Interviewer: The target is regulatory protein GemA, with this sequence: MSRLLNKKANLIRLIHIAKQQVGMSEGEYRTLLATVSRGKTSSKDLTAEQLETVLRHMKAQGFEVSQSPSRAEEWQGFATQYDKLRDLWKKLYAEGKVRHNTDHALHSFCAKHGGETWRENGNIQSRLIERLKNWLSRD

The starting minibinder has this sequence: MTEDEIDEIMDILDKALRRVQREMRRTGSRDPRLFRIERMLQIAIIRLWVELERLERERRRNQ

The two are predicted to dock like this:
Amino acid sequence: MSRLLNKKANLIRLIHIAKQQVGMSEGEYRTLLATVSRGKTSSKDLTAEQLETVLRHMKAQGFEVSQSPSRAEEWQGFATQYDKLRDLWKKLYAEGKVRHNTDHALHSFCAKHGGETWRENGNIQSRLIERLKNWLSRD
Amino acid sequence: MTEDEIDEIMDILDKALRRVQREMRRTGSRDPRLFRIERMLQIAIIRLWVELERLERERRRNQ
């Protein structure tokens, strides 16, 4: 009994982490819950088996449960994409297309167009990079 | 570490994660240090989940 309740709680914790990491909207999340449970929209109402199914769907969308080979590799990937964003932002500033060449201005732009989870989603980061490239080449 | 101890630590870490996420919402996610702290807490929770599954599987095999 206690182990089952703890298992469900831990699954819900992982699902909330996964939702944020894959960038799933609240509506997409509620739809996924309803689809798996045939109508339930609160994770607390799902069975442990249904919660495992939800987590499998999120893994298919890019949530990784395995321990990565290293945190250094994760940080290196982010740093590389961030450096590209900074370089593009600098070029946009030099061409007068953005008012401020600061990390604050870049971060505000990225959050506005990529969502608040943009730093933890490589696909969002790639789309932001392409967006800035297109902006720089426009005109 | 026992499965019960892991469950307790995961609960503590989840509460800390939610508090960090609340601060990030309040500040508009402008502090990259908070992003790093959130990521570290998420990784810790995930690693404990993996260990918990391993211990549960090992216990079931010994029964």

Every complex here is modelled, so structures and binding outcomes alike are predictions rather than measurements.

Is binding to the target preserved in the design with binder mutations D14E and Q21L?

Designer: No, predicted binding is greatly reduced, and the parent stays. In the parent, binder Asp14 lies against target Arg13 and forms a salt bridge with it, while binder Gln21 hydrogen-bonds to target Gln20. Glutamate keeps the charge but reaches farther, and leucine's side chain cannot hydrogen-bond. The new design has no reliable placement on the target, and neither mutation can be blamed alone.

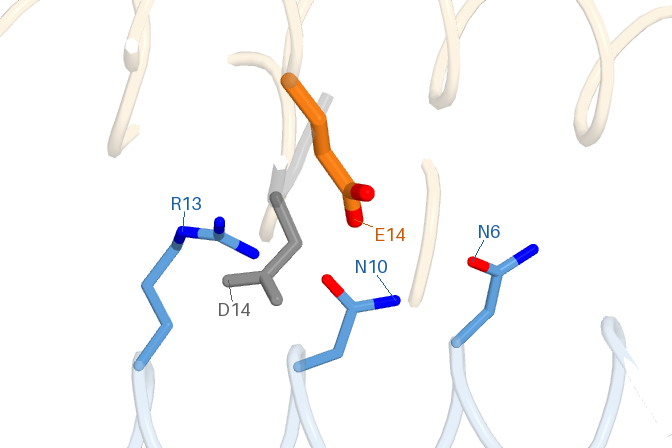
D14E is shown with target Asn6, Asn10 and Arg13, with the old side chain gray, the new one orange and the target's residues blue. Only one of the repeated predictions is pictured each time, with dashes for its possible hydrogen bonds; only those that persist from model to model count as bonds in the text.

Interviewer: Indicate whether L52D raises, lowers or preserves binding to the target.

Designer: It preserves predicted binding. Leu52, on the binder's second helix, only grazes target Asn10. Aspartate forms a salt bridge with target Arg3, the binder shifts, and its Glu38 gains a hydrogen bond to target Gln20. These new polar contacts bring no clear advantage, so the parent stays.

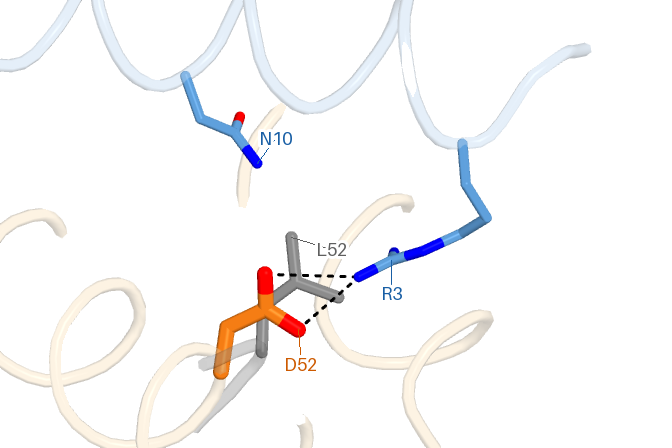
L52D is shown with target Arg3 and Asn10.

Interviewer: How would you categorise M10W: affinity-enhancing, affinity-reducing or affinity-neutral?

Designer: Affinity-reducing, by prediction, so it is dropped. Met10, on the binder's first helix, rests against target Asn10. With tryptophan there, the binder cannot be placed with confidence. A flexible methionine may fit a space that a bulky, rigid ring cannot.

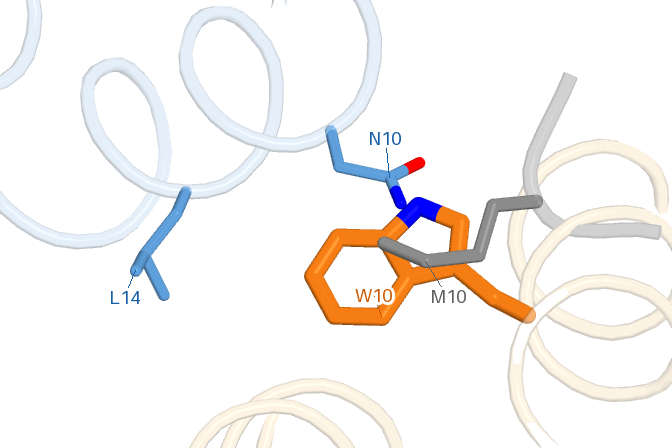
M10W is shown with target Asn10 and Leu14.

Interviewer: For E3D with E38D, what is the direction of any change in binding?

Designer: No real change is predicted, and neither is kept. Binder position 3 skims target Arg3 with either side chain, while shortening binder Glu38 removes a marginal contact with target Gln20. Elsewhere, binder Arg39 and Trp49 gain contacts with target Phe78 and Val65 respectively, without evident benefit.

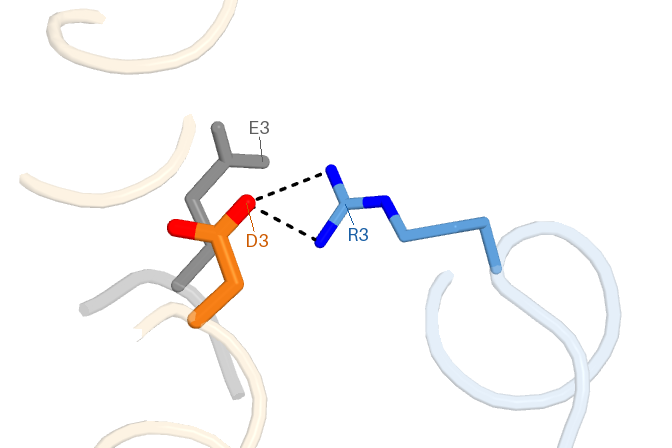
E3D is shown with target Arg3, with the old binder laid onto the new pose.

Interviewer: Is binding preserved with R30H and R39A?

Designer: Yes, essentially preserved in the prediction. Neither binder arginine has a steady partner on the target in the parent. His30, in the binder's loop, lies against target Arg119 and hydrogen-bonds to it, and binder Ala39 meets target Trp75. The contacts don't explain why these additions fail to help. The parent stays.

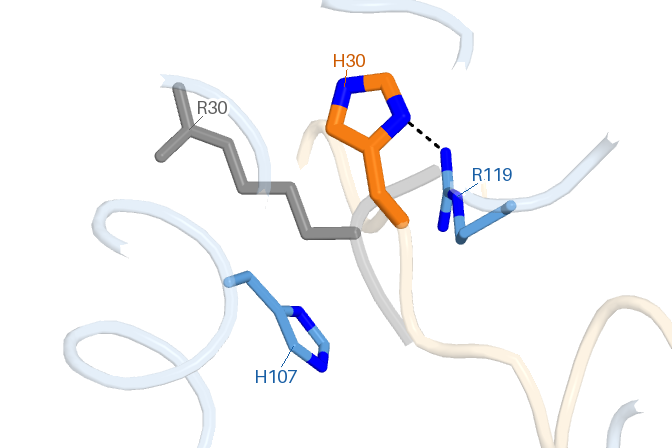
R30H is shown with target His107 and Arg119, with the old binder laid onto the new pose.

Interviewer: Does Q21M raise, lower or preserve binding?

Designer: It preserves modelled binding and is not kept. Binder Gln21's hydrogen bond to target Gln20 gives way to a faint touch from methionine, so that bond looks dispensable. Its loss alone is therefore unlikely to explain the result for D14E with Q21L, though leucine could have drawbacks of its own.

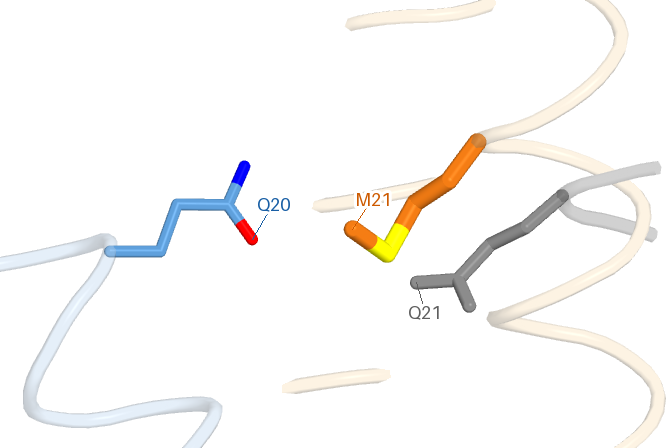
Q21M is shown with target Gln20.

Interviewer: Categorise W49D: affinity-enhancing, affinity-reducing or affinity-neutral.

Designer: It is predicted to be affinity-reducing, and the parent stays. Trp49, on the binder's second helix, covers target Asn10, Leu11 and Leu14. With aspartate, no dependable bound arrangement emerges. A small, charged side chain is probably a poor partner for those leucines, since burying a charge costs it favorable interactions with water.

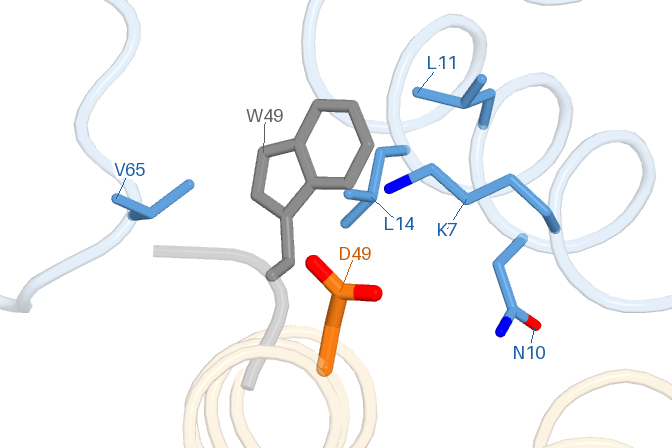
W49D is shown with target Lys7, Asn10, Leu11, Leu14 and Val65.

Interviewer: For I37R, indicate the direction of any change in binding.

Designer: Upward: predicted binding improves, and this design becomes the parent. Ile37, on the binder's second helix, has no lasting target contact, and arginine only brushes target Tyr82. The binder repositions, bringing its Met40 against target Trp75 and its Arg19 against target Arg86, despite the arginines' like charges. The benefit may come from the new placement, since the direct contact explains little.

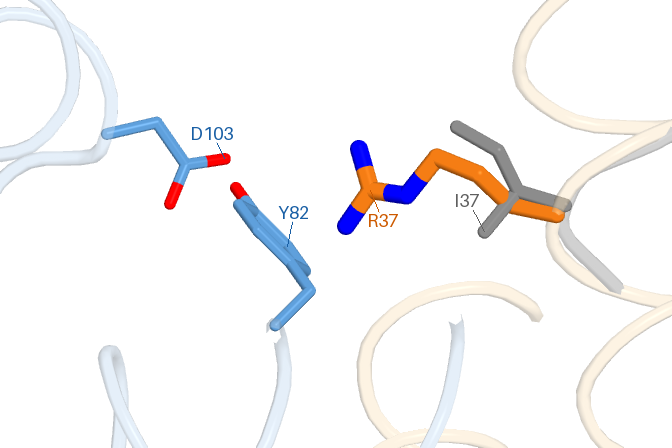
I37R is shown with target Tyr82 and Asp103, with the old binder laid onto the new pose.

Interviewer: Is binding preserved when E38R is added?

Designer: Preserved and improved, by prediction, so E38R is carried forward. In this parent, binder Glu38 hydrogen-bonds to target Gln20, whereas arginine lies against that residue. Binder Arg19 stops pressing on target Arg86, and binder Trp49 loses contact with target Leu11. Less repulsion between Arg19 and Arg86 might help, but the contacts don't settle the reason.

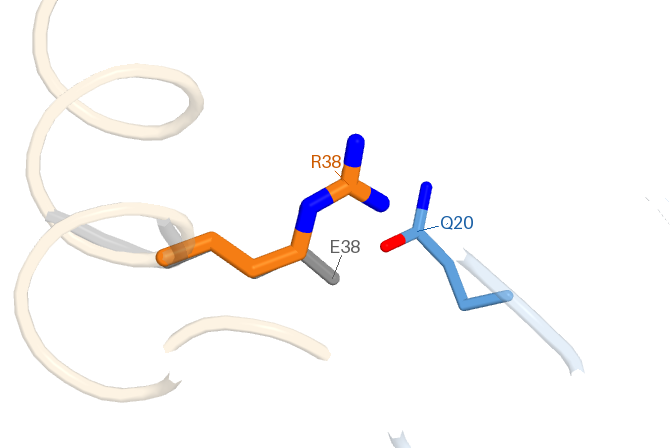
E38R is shown with target Gln20, with the old binder laid onto the new pose.

Interviewer: Indicate whether D11A raises, lowers or preserves binding.

Designer: It preserves computed binding, and the parent stays. Binder Asp11 forms a salt bridge with target Arg13, which alanine hardly reaches. The pose shifts, and binder Ile46 loses contact with target Leu14. This salt bridge seems optional, perhaps because binder Asp14 can also pair with that arginine.

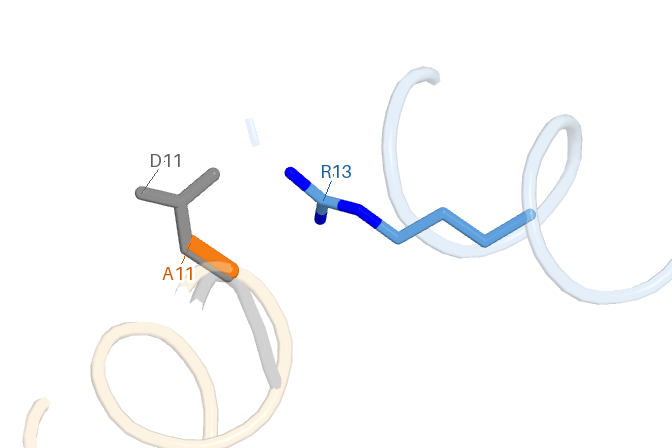
D11A is shown with target Arg13, with the old binder laid onto the new pose.

Interviewer: Is W49H affinity-enhancing, affinity-reducing or affinity-neutral?

Designer: Strongly affinity-reducing in the prediction, so it is discarded. In this parent, binder Trp49 contacts target Asn10, Leu14 and Leu55. Histidine retains only Leu14, and the binder moves. Although aromatic, histidine is smaller and more polar, and probably cannot cover this largely hydrophobic patch.

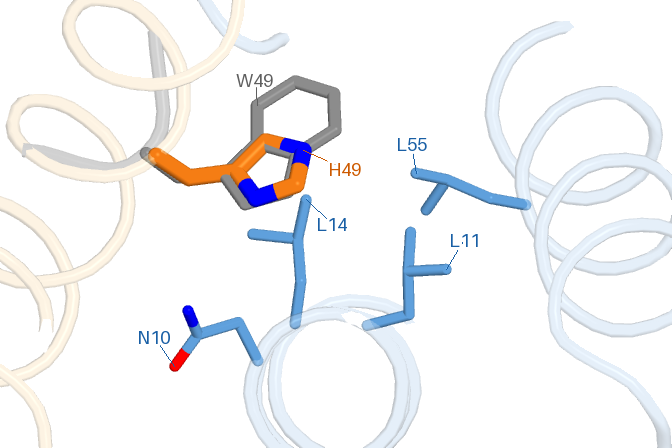
W49H is shown with target Asn10, Leu11, Leu14 and Leu55, with the old binder laid onto the new pose.

Interviewer: For Q42N, which way does binding move, if at all?

Designer: Downward: predicted binding deteriorates sharply, and the parent stays. Gln42, on the binder's second helix, sits against target Ile17 and hydrogen-bonds to target Gln20 and Gln21. Asparagine keeps the Ile17 contact but loses the bonds, suggesting that the same amide on a shorter side chain cannot reach. The pose shifts, and binder Leu17 and Val50 part from target Ile17 and Val65 respectively. A new salt bridge from binder Arg38 to target Glu120 does not compensate.

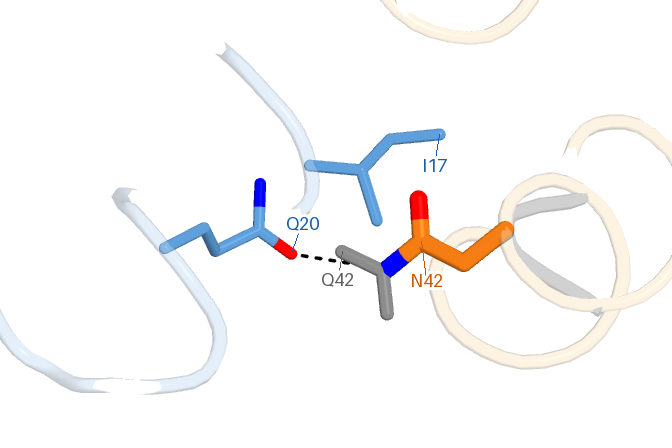
Q42N is shown with target Ile17 and Gln20, with the old binder laid onto the new pose.

Interviewer: Is binding preserved in the R60Q design?

Designer: Yes, it is predicted to be essentially preserved. Binder Arg60 sits near target Lys7, and both are positive. Glutamine removes that pairing and finds no steady partner in the shifted pose. The repulsion apparently costs little, and the mutation is not kept.

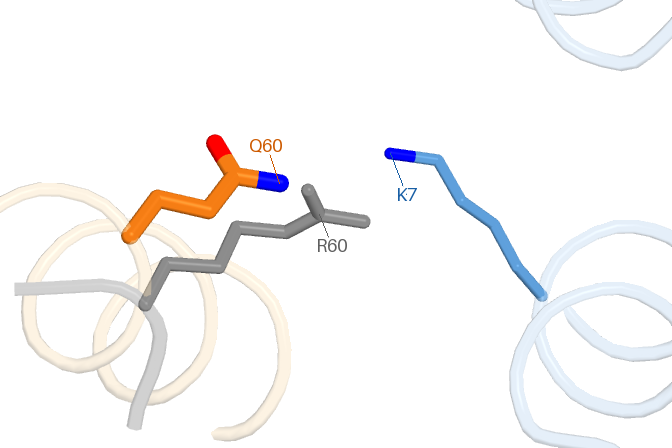
R60Q is shown with target Lys7.

Interviewer: Does D7N raise, lower or preserve binding?

Designer: It raises predicted binding and joins the parent. Asp7, on the binder's first helix, rests against target Asn6 and hydrogen-bonds to both it and target Asn10. Asparagine still lies against Asn6 but bonds only to Asn10. The pose shifts, and binder Ile46 loses contact with target Leu14. The contacts don't explain the gain, though a neutral amide may be easier to bury than a carboxylate.

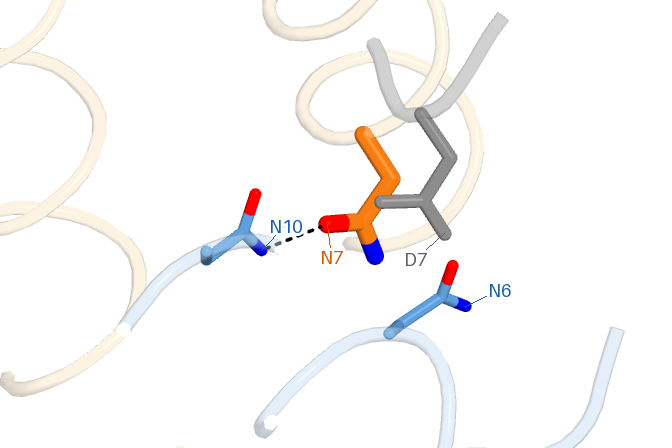
D7N is shown with target Asn6 and Asn10.

Interviewer: Categorise E3L with R47K: affinity-enhancing, affinity-reducing or affinity-neutral.

Designer: Affinity-reducing, as modelled, so both are dropped. Binder Glu3 forms a salt bridge with target Arg3 in this parent, which leucine cannot do. Binder Arg47 lies along target Gln67, hydrogen-bonding to it and to the backbone of target Ser68. In the shifted pose, lysine merely grazes target Gln76. Either loss could matter, and this design cannot separate them.

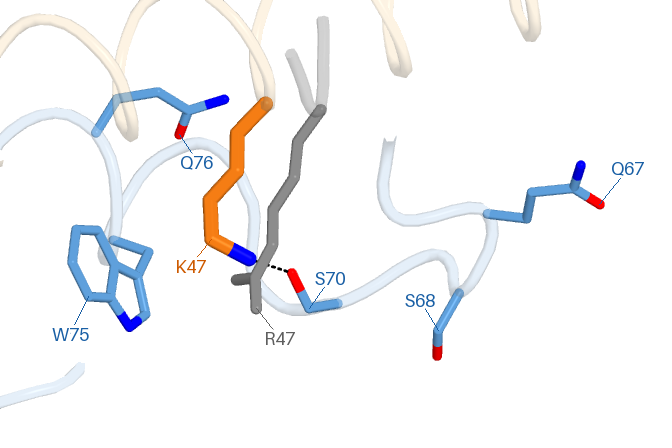
R47K is shown with target Gln67, Ser68, Ser70, Trp75 and Gln76.

Interviewer: For D11E with I46L, indicate the direction of any change in binding.

Designer: Upward: computed binding improves, and both are carried forward. Binder Asp11's salt bridge with target Arg13 fades to a slight touch with glutamate. Binder Ile46 contacts target Ile17, Phe63 and Val65, while leucine trades Val65 for target Leu14 and Gln67.

As the pose shifts, binder Arg39 meets target Glu73 and hydrogen-bonds to target Gln67 and the Ser68 backbone. Binder Leu17 and Arg47 stop resting against target Ile17 and Gln67 respectively. Leucine's different branching may suit this hydrophobic surface, but neither mutation can take the credit alone.

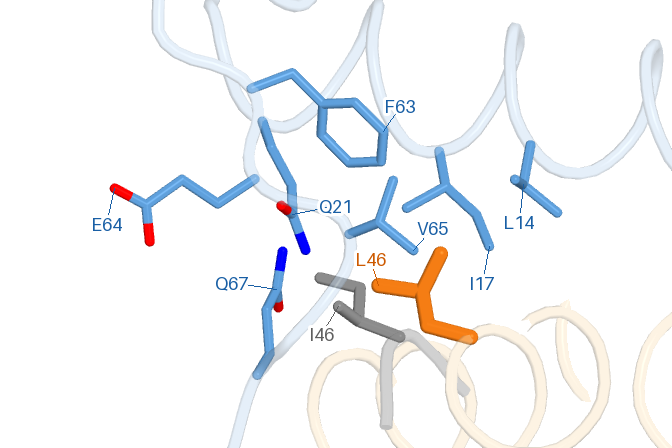
I46L is shown with target residues including Leu14, Ile17, Phe63, Val65 and Gln67.

Interviewer: Is binding preserved in the W49F design?

Designer: No, predicted binding is reduced, and the parent stays. Binder Trp49 contacts target Asn10, Leu11 and Leu14, and phenylalanine exchanges Leu11 for target Val65. Binder Arg39 loses its bond to the backbone of target Ser68, and binder Ile43 parts from target Gln67 and Ser68. Since aspartate and histidine also fall short, tryptophan's broad ring system seems to matter beyond being hydrophobic or aromatic.

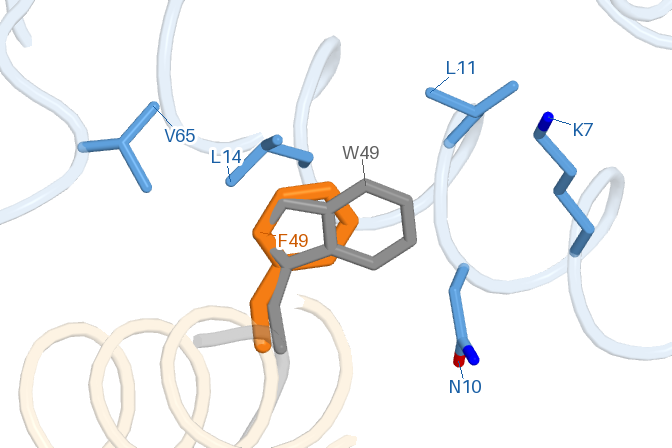
W49F is shown with target Lys7, Asn10, Leu11, Leu14 and Val65.

Interviewer: Which design is best overall?

Designer: The one carrying D7N, D11E, I37R, E38R and I46L. It is predicted to bind far better than the start, and its interface is modelled with confidence. Its sequence is: MTEDEINEIMEILDKALRRVQREMRRTGSRDPRLFRRRRMLQIAILRLWVELERLERERRRNQ

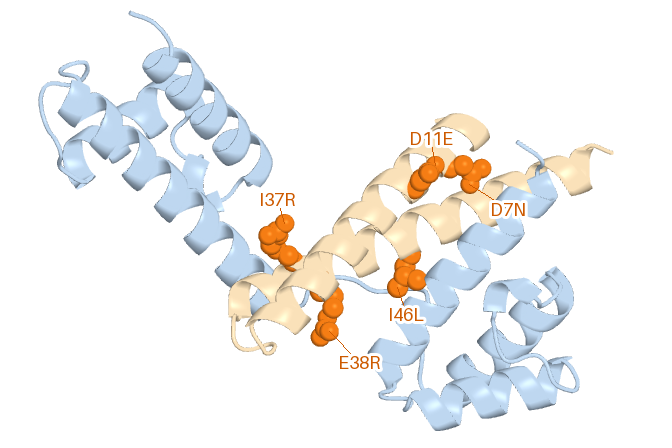
The whole final complex is shown with the target pale blue, the binder pale orange and the side chains that differ from the start as orange spheres.

Interviewer: What does this target want from a binder?

Designer: The predictions favor a hydrophobic center on the binder's second helix. Trp49 covers target Asn10, Leu11 and Leu14, binder Ile45 meets target Ile17, and binder Leu46, introduced together with Glu11, spans target Leu14, Ile17 and Phe63. Beside them, binder position 42 favors glutamine, long enough to hydrogen-bond to target Gln20 and Gln21. Binder Arg39, Met40 and Ile43 extend the interface over the target's Gln67 to Glu73 stretch, and arginines are favored at binder positions 37 and 38, for less certain reasons.

On the binder's first helix, the predictions favor a neutral amide at 7 and methionine over tryptophan at 10, both facing target Asn10. Binder Glu3 and Asp14 pair with target Arg3 and Arg13, although no design isolates their value.

The predictions argue against shrinking binder Trp49, shortening Gln42 or putting a bulky ring at position 10. They also warn against judging a design by added salt bridges and hydrogen bonds, since several come and go here with little computed effect on binding.